Interviewer: The starting design is an 84-residue minibinder with this sequence: SVEAMDRRVDARLEPIERRLDRLKGEIDSLFARNESGEISPDEATRRATAALEALVEAVAEARRIVAAQVPKMFEEEAEEHANN

Its target is a holin with three transmembrane segments, for gene-transfer release, possibly just one domain of it: MAFESAEIDPVKYGVLWQKVQDYERRFDEMSAKMDKMESNVEKLVALANQGRGGFWAGMAFVSFISSGVGFTLSWIKGH

In silico complex, binder last:
């Protein structure tokens, strides 16, 4: 028993600090997942914005995307 | 006690984390179905935007829970010390 000014326990404060670090790590993980989802939504928004005014030009892009971008999406998820 | 408060925070965070994973899966599925032509860009965007809004709200709730409880954990430890 390390003696300090009676009931001050630096081990308990260290444990609290570790819990705070664990919460921060979990938020970092949530943020990383959120960034990936926002990126995918931005891609969908870009496609939708093309769909009315310019998505007729995107008919070729859809064919091109079907052959290539589905692979890119799987590759991005691997990160 | 601080351990009881930590368990309560975990119990509130875990469902939010699971909801985040479901929403991520939903958005990924919408993106893939749009690329295959199964749904239109407009429909995929509407549903994906709604899922993203729910996600932002869920993360904000998780942040609020931790921000409210962490100071209380330090206060509880100080009170336990003062009572001993």
């Amino acid at each position: 028993m390390a003696f300090e000014s009676a009931e001050i326990d630096p081990v308990k404060y260290g444990v609290l600090w570790q819990k705070v670090q664990d919460y921060e790590r979990r938020f970092d993980e949530m943020s990383a997942k959120m960034d990936k989802m926002e990126s995918n939504v931005e891609k969908l928004v870009a496609l939708a914005n093309q769909g009315r005014g310019g998505f007729w030009a995107g008919m070729a892009f859809v064919s091109f995307i079907s052959s290539g971008v589905g692979f890119t999406l799987s590759w991005i998820k691997g990160h | 006690s601080v351990e009881a408060m930590d368990r309560r925070v975990d119990a509130r965070l875990e469902p939010i984390e699971r909801r985040l994973d479901r929403l991520k899966g939903e958005i990924d599925s919408l993106f893939a179905r749009n690329e295959s032509g199964e749904i239109s860009p407009d429909e995929a965007t509407r549903r994906a935007t709604a899922a993203l809004e729910a996600l932002v709200e869920a993360v904000a709730e998780a942040r609020r829970i931790v921000a409210a409880q962490v100071p209380k954990m330090f206060e509880e430890e100080a009170e336990e010390h003062a009572n001993n």

How does the binder sit?

Designer: Its two helices lie along a helical stretch of the target. They cover a hydrophobic stripe that includes target L16, Y23, F27, M34, M37 and L44, while acidic side chains on the first binder helix pair with target K19, R26 and K33. All structures and outcomes here are computed, not measured.

Interviewer: Each trial is compared with the best design so far, the reference. Is the A78Q variant a stronger or weaker binder than the start?

Designer: Neither, it is predicted to be about on par. Binder A78, on the second helix, has no lasting contact with the target. Glutamine reaches target I8 in a loop, but with no evident benefit.

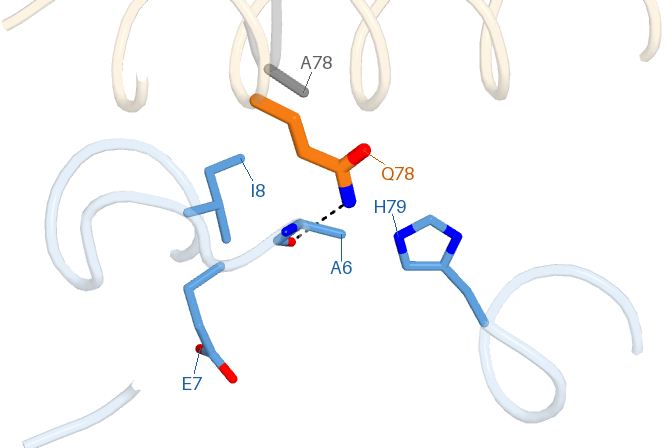
A78Q near target E7 and I8, with the old side chain gray, the new one orange and target residues blue. Dashes in these pictures mark polar contacts in a single prediction; the discussion ignores those that don't recur across predictions.

Interviewer: How does binding shift, if at all, with L55M?

Designer: It doesn't shift in the prediction. Leucine and methionine both rest against target M34 and M37 from the second helix, so one greasy side chain seems to stand in for the other.

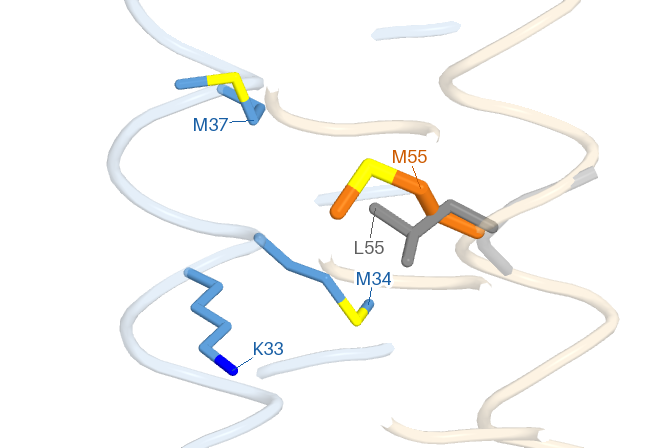
L55M with target K33, M34 and M37.

Interviewer: Does V2A reduce how well the binder holds on?

Designer: No, the modelled hold is unaffected. Valine, at the start of the first helix, touches target L16. The shorter alanine gives up that contact, which suggests it contributes little.

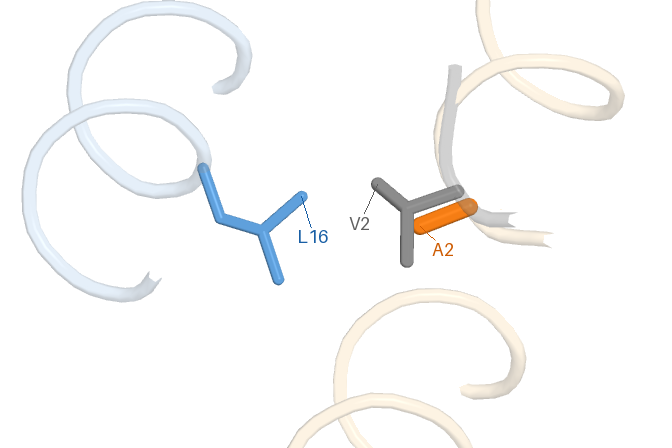
V2A with target L16.

Interviewer: What's the binding verdict on A62S+H81D?

Designer: Indifferent: no real change is predicted. On the second helix, serine keeps alanine's contact with target F27. Binder H81 lies against target E7 and I8 and hydrogen-bonds to the E7 backbone. Aspartate instead bonds to the backbone of target D9 and forms a salt bridge with target K12, perhaps an even trade.

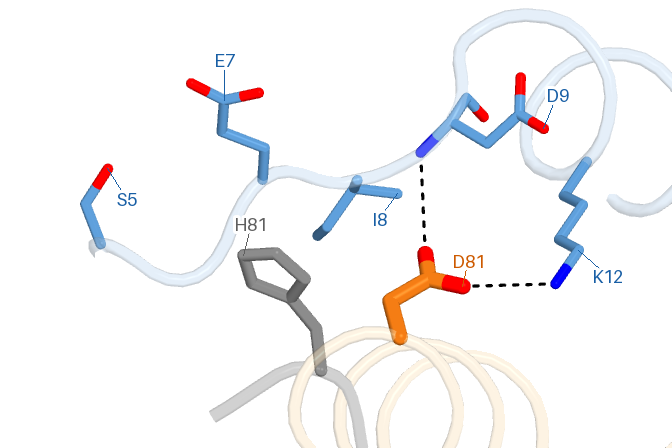
H81D with target E7, I8, D9 and K12.

Interviewer: Is H81D alone stronger or weaker than the reference?

Designer: Neither, its computed binding is about level. Here aspartate only grazes target D9, without the salt bridge. Neither residue's contacts with that loop appear decisive.

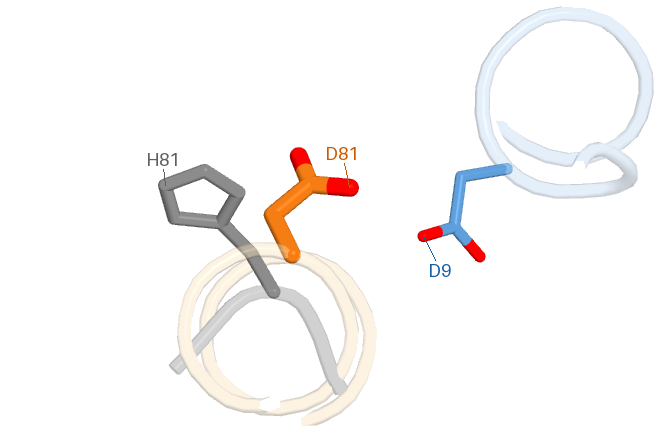
H81D with target D9.

Interviewer: Does binding shift with N84T?

Designer: No shift is predicted. This is the binder's last residue, beyond the second helix, and neither asparagine nor threonine settles against the target.

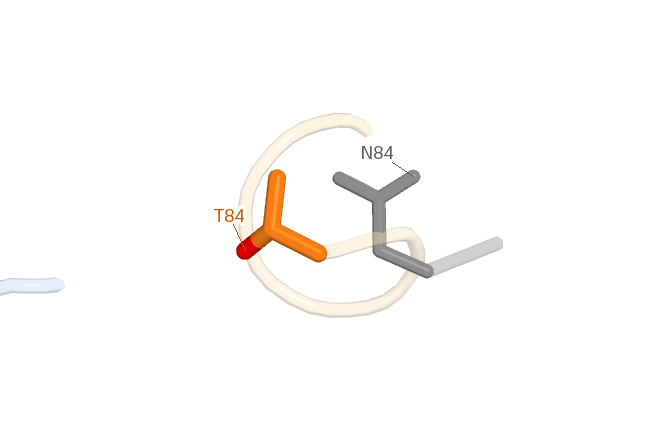
N84T, with no target residue near enough to draw.

Interviewer: Does D6V+E77L loosen the binder's hold?

Designer: No, the predicted hold becomes far firmer, and this variant is the new reference. On the first helix, valine stays against target K19 but loses aspartate's salt bridge to it and hydrogen bond to target Y23. Binder D10 takes over both. On the second helix, glutamate lies against target K12 and L16, whereas leucine meets target I8, K12 and Y13. The pair plausibly buries more nonpolar surface while the polar links survive, but neither mutation can be credited alone.

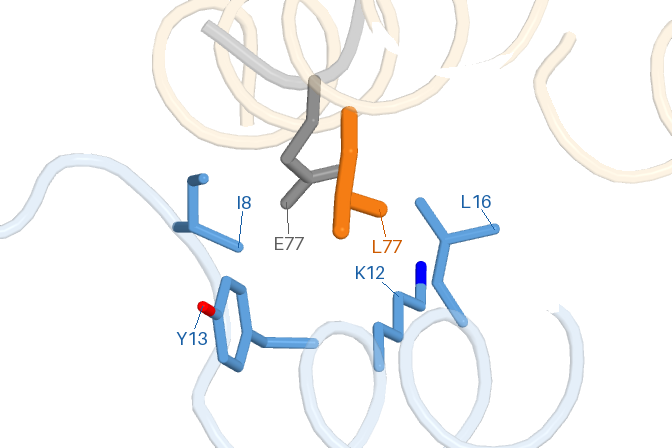
E77L with target I8, K12, Y13 and L16.

Interviewer: What's the verdict on F31L?

Designer: Favorable: stronger predicted binding, so it joins the reference. Phenylalanine, late in the first helix, contacts target K43 and L44. Leucine keeps both and adds target N40, so it may fit there more comfortably than the rigid ring. Elsewhere, binder K24 gains target K36, while binder D42 loses its salt bridge to target R52.

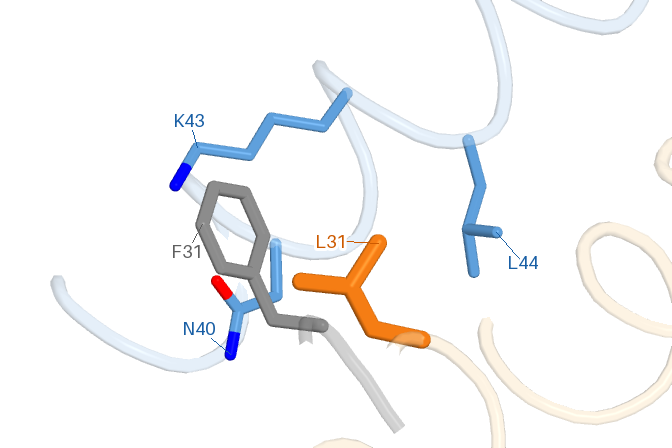
F31L with target N40, K43 and L44.

Interviewer: Is the L77P variant a stronger or weaker binder?

Designer: Far weaker, by prediction, so leucine stays. In the reference it nestles against target K12 and Y13, while proline keeps no stable contact. Proline also lacks the backbone hydrogen a helix needs, so it probably distorts this part of the binder.

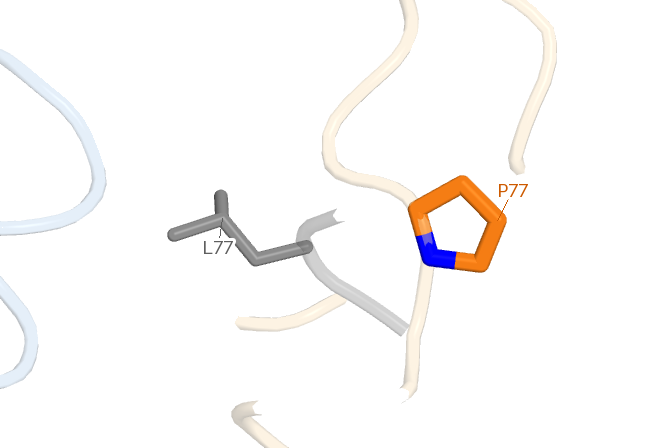
L77P, with no target residue within drawing range.

Interviewer: How does binding move, if at all, with N34R?

Designer: Computed binding stays put. Asparagine, at the end of the first helix, touches target L44. Arginine also reaches target L47 and hydrogen-bonds to its backbone. However, binder A44 and T45 lose contacts with target L44 and V45, which may cancel the gain.

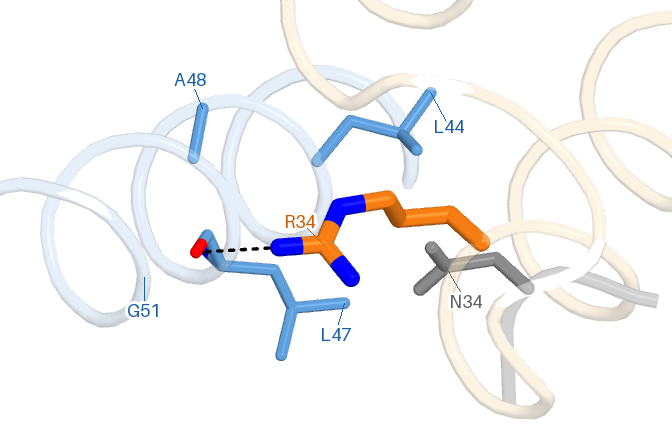
N34R with target L44, L47 and A48.

Interviewer: Does I27S reduce the hold on the target?

Designer: No, the modelled hold becomes firmer, and the mutation is carried forward. Isoleucine, on the first helix, sits against target M37 and V41. Serine keeps the former and hydrogen-bonds to target N40, so a small polar group may suit that neighboring amide. The salt bridge from binder D42 to target R52 also returns and could contribute.

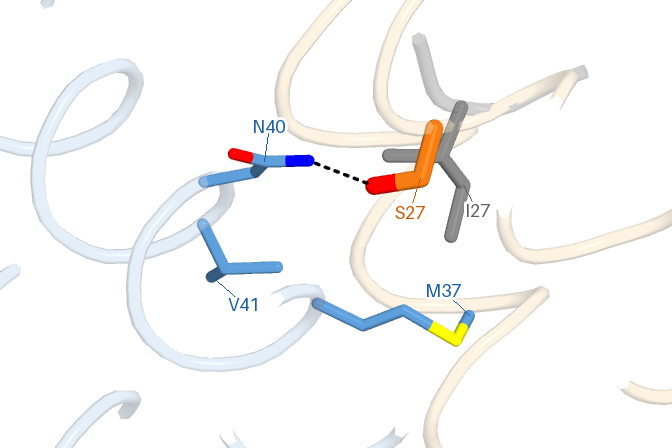
I27S with target M37, N40 and V41.

Interviewer: What's the binding verdict on A44I?

Designer: Unfavorable: much weaker predicted binding. Both side chains touch target L44 from early in the second helix. With isoleucine, though, binder P41 loses target L47, and binder T45 loses its hydrogen bond to the backbone of target L44. The branched side chain probably crowds a close fit.

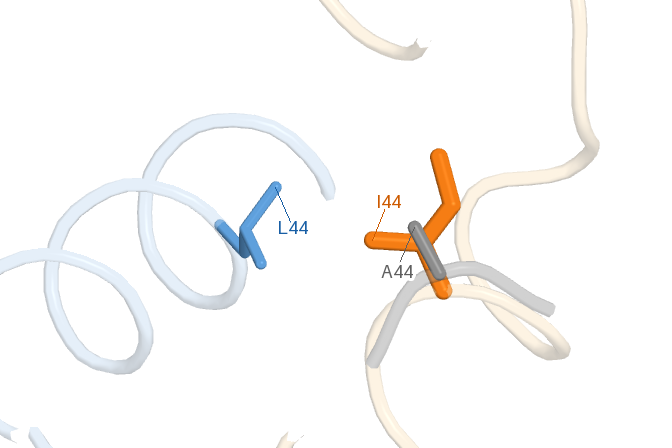
A44I with target L44.

Interviewer: Is L55T stronger or weaker than the reference?

Designer: Neither, it is expected to bind about as well. Leucine now touches only target M37. Threonine touches target M34 as well, while binder L52 loses both. As with methionine, the position looks tolerant.

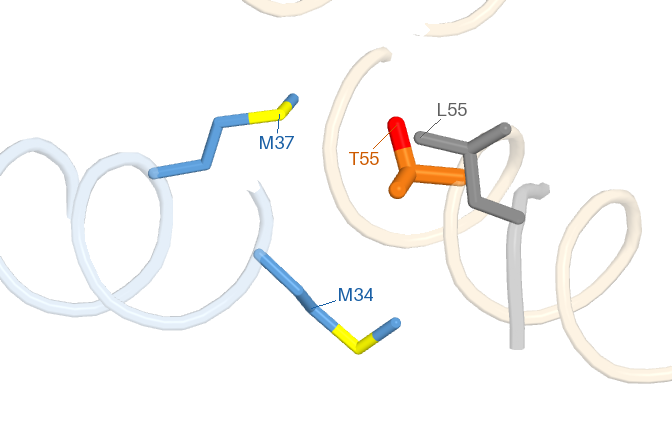
L55T with target M34 and M37.

Interviewer: Is there any shift in binding with A68E?

Designer: None is predicted. Neither alanine nor glutamate engages the target from this spot on the second helix, so the added charge presumably meets solvent.

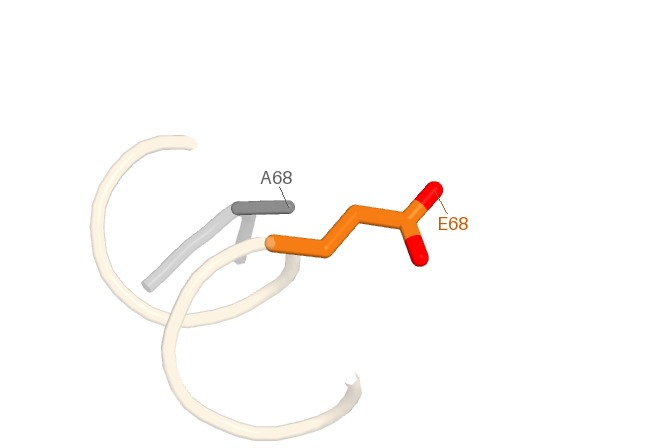
A68E, with no target residue close enough to show.

Interviewer: Does A60M weaken the hold?

Designer: No, the computed hold is unchanged. Alanine at this second-helix position has no persistent partner on the target, and methionine finds none despite its length.

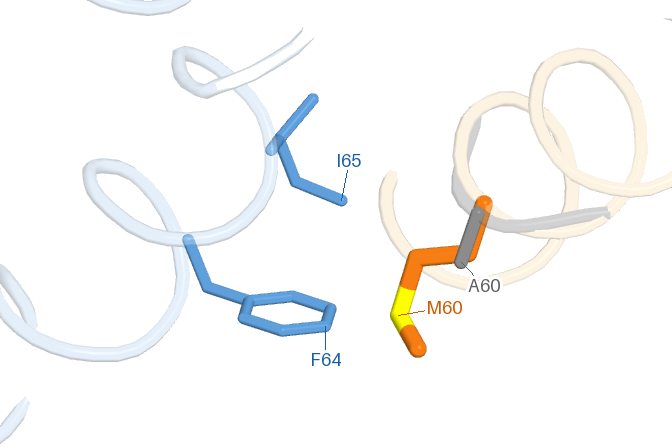
A60M with target F64 and I65.

Interviewer: What's the verdict on L13D+D28Y?

Designer: Unfavorable: binding is predicted to weaken. Both lie on the first helix. Binder L13 rests on target Y23, whereas aspartate only brushes target F27. Binder D28 hydrogen-bonds to target N40, whereas tyrosine merely leans on it. Placing a charge beside aromatic rings could be costly, as could losing the hydrogen bond, and this trial cannot separate them.

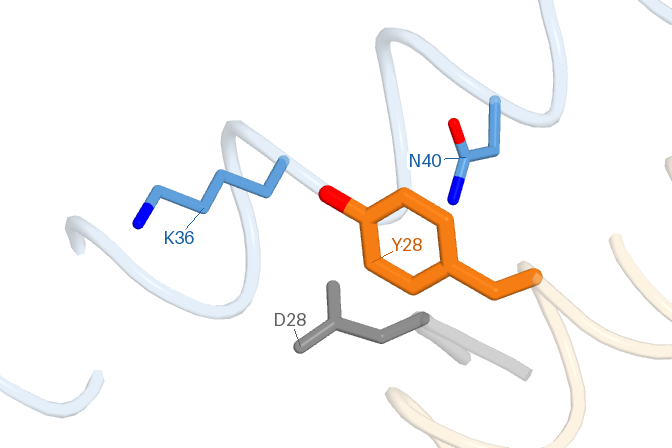
D28Y with target K36 and N40.

Interviewer: Is the L20M variant stronger or weaker?

Designer: Neither, it is about equal in the prediction. Leucine, midway along the first helix, contacts target M30 and K33, and methionine keeps only the former. Contacts from the second binder helix rearrange, with gains and losses that seem to balance.

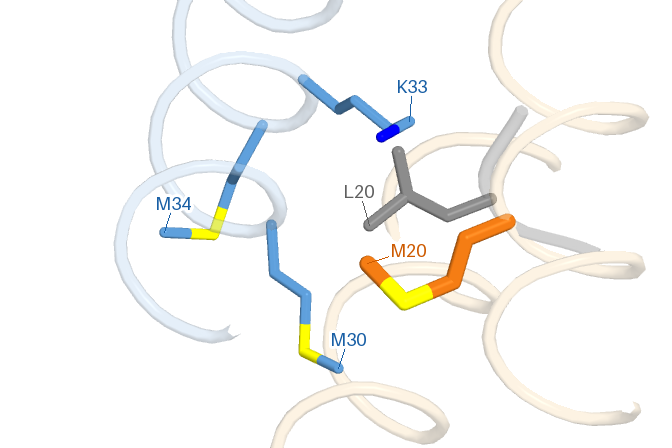
L20M with target M30, K33 and M34.

Interviewer: How does binding shift, if at all, with R63H+H81D?

Designer: Modelled binding doesn't shift. On the second helix, histidine keeps arginine's contact with target F27 and adds target V69. Binder D81 stays against target I8, trades the backbone bond at target E7 for one at D9, and pairs with target K12. Once again, that salt bridge comes without an overall gain.

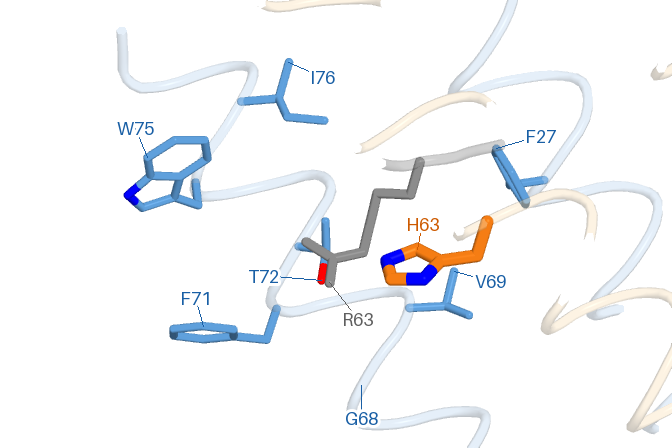
R63H with target F27, V69, F71 and T72.

Interviewer: Which design is best overall?

Designer: The one carrying D6V+I27S+F31L+E77L. It is predicted to bind far better than the start, and its interface is modelled with confidence. Its sequence is: SVEAMVRRVDARLEPIERRLDRLKGESDSLLARNESGEISPDEATRRATAALEALVEAVAEARRIVAAQVPKMFEELAEEHANN

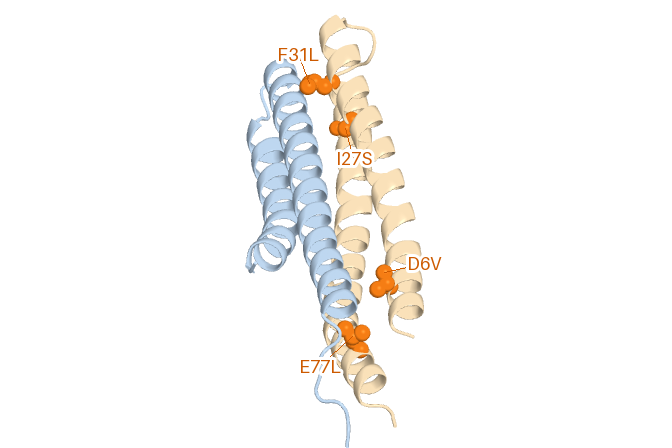
The whole final complex, with the target pale blue, the binder pale orange and side chains that differ from the start as orange spheres.

Interviewer: What does this target want from a binder?

Designer: The predictions favor nonpolar cover along its helix, edged with polar partners. At one end, they favor binder V6 and L77, as a pair, against target K19, K12 and Y13. Around target N40, they favor a small hydrogen-bonding serine at binder position 27 and leucine over phenylalanine at 31.

Between those sites, binder V66, V70 and F74 cover the target's stripe from Y13 to F27, and binder L52 and V59 meet target M34. Binder D10, E17 and D21 pair with target K19, R26 and K33. No trial varies these binder positions, so their roles rest on the modelled structure alone.

The predictions also favor keeping binder position 44 small, avoiding proline at 77, and retaining hydrophobic L13 with hydrogen-bonding D28 over the aspartate and tyrosine combination. The substitutions tried at the binder's tips or away from the interface make little difference, and an added contact does not by itself mean stronger predicted binding.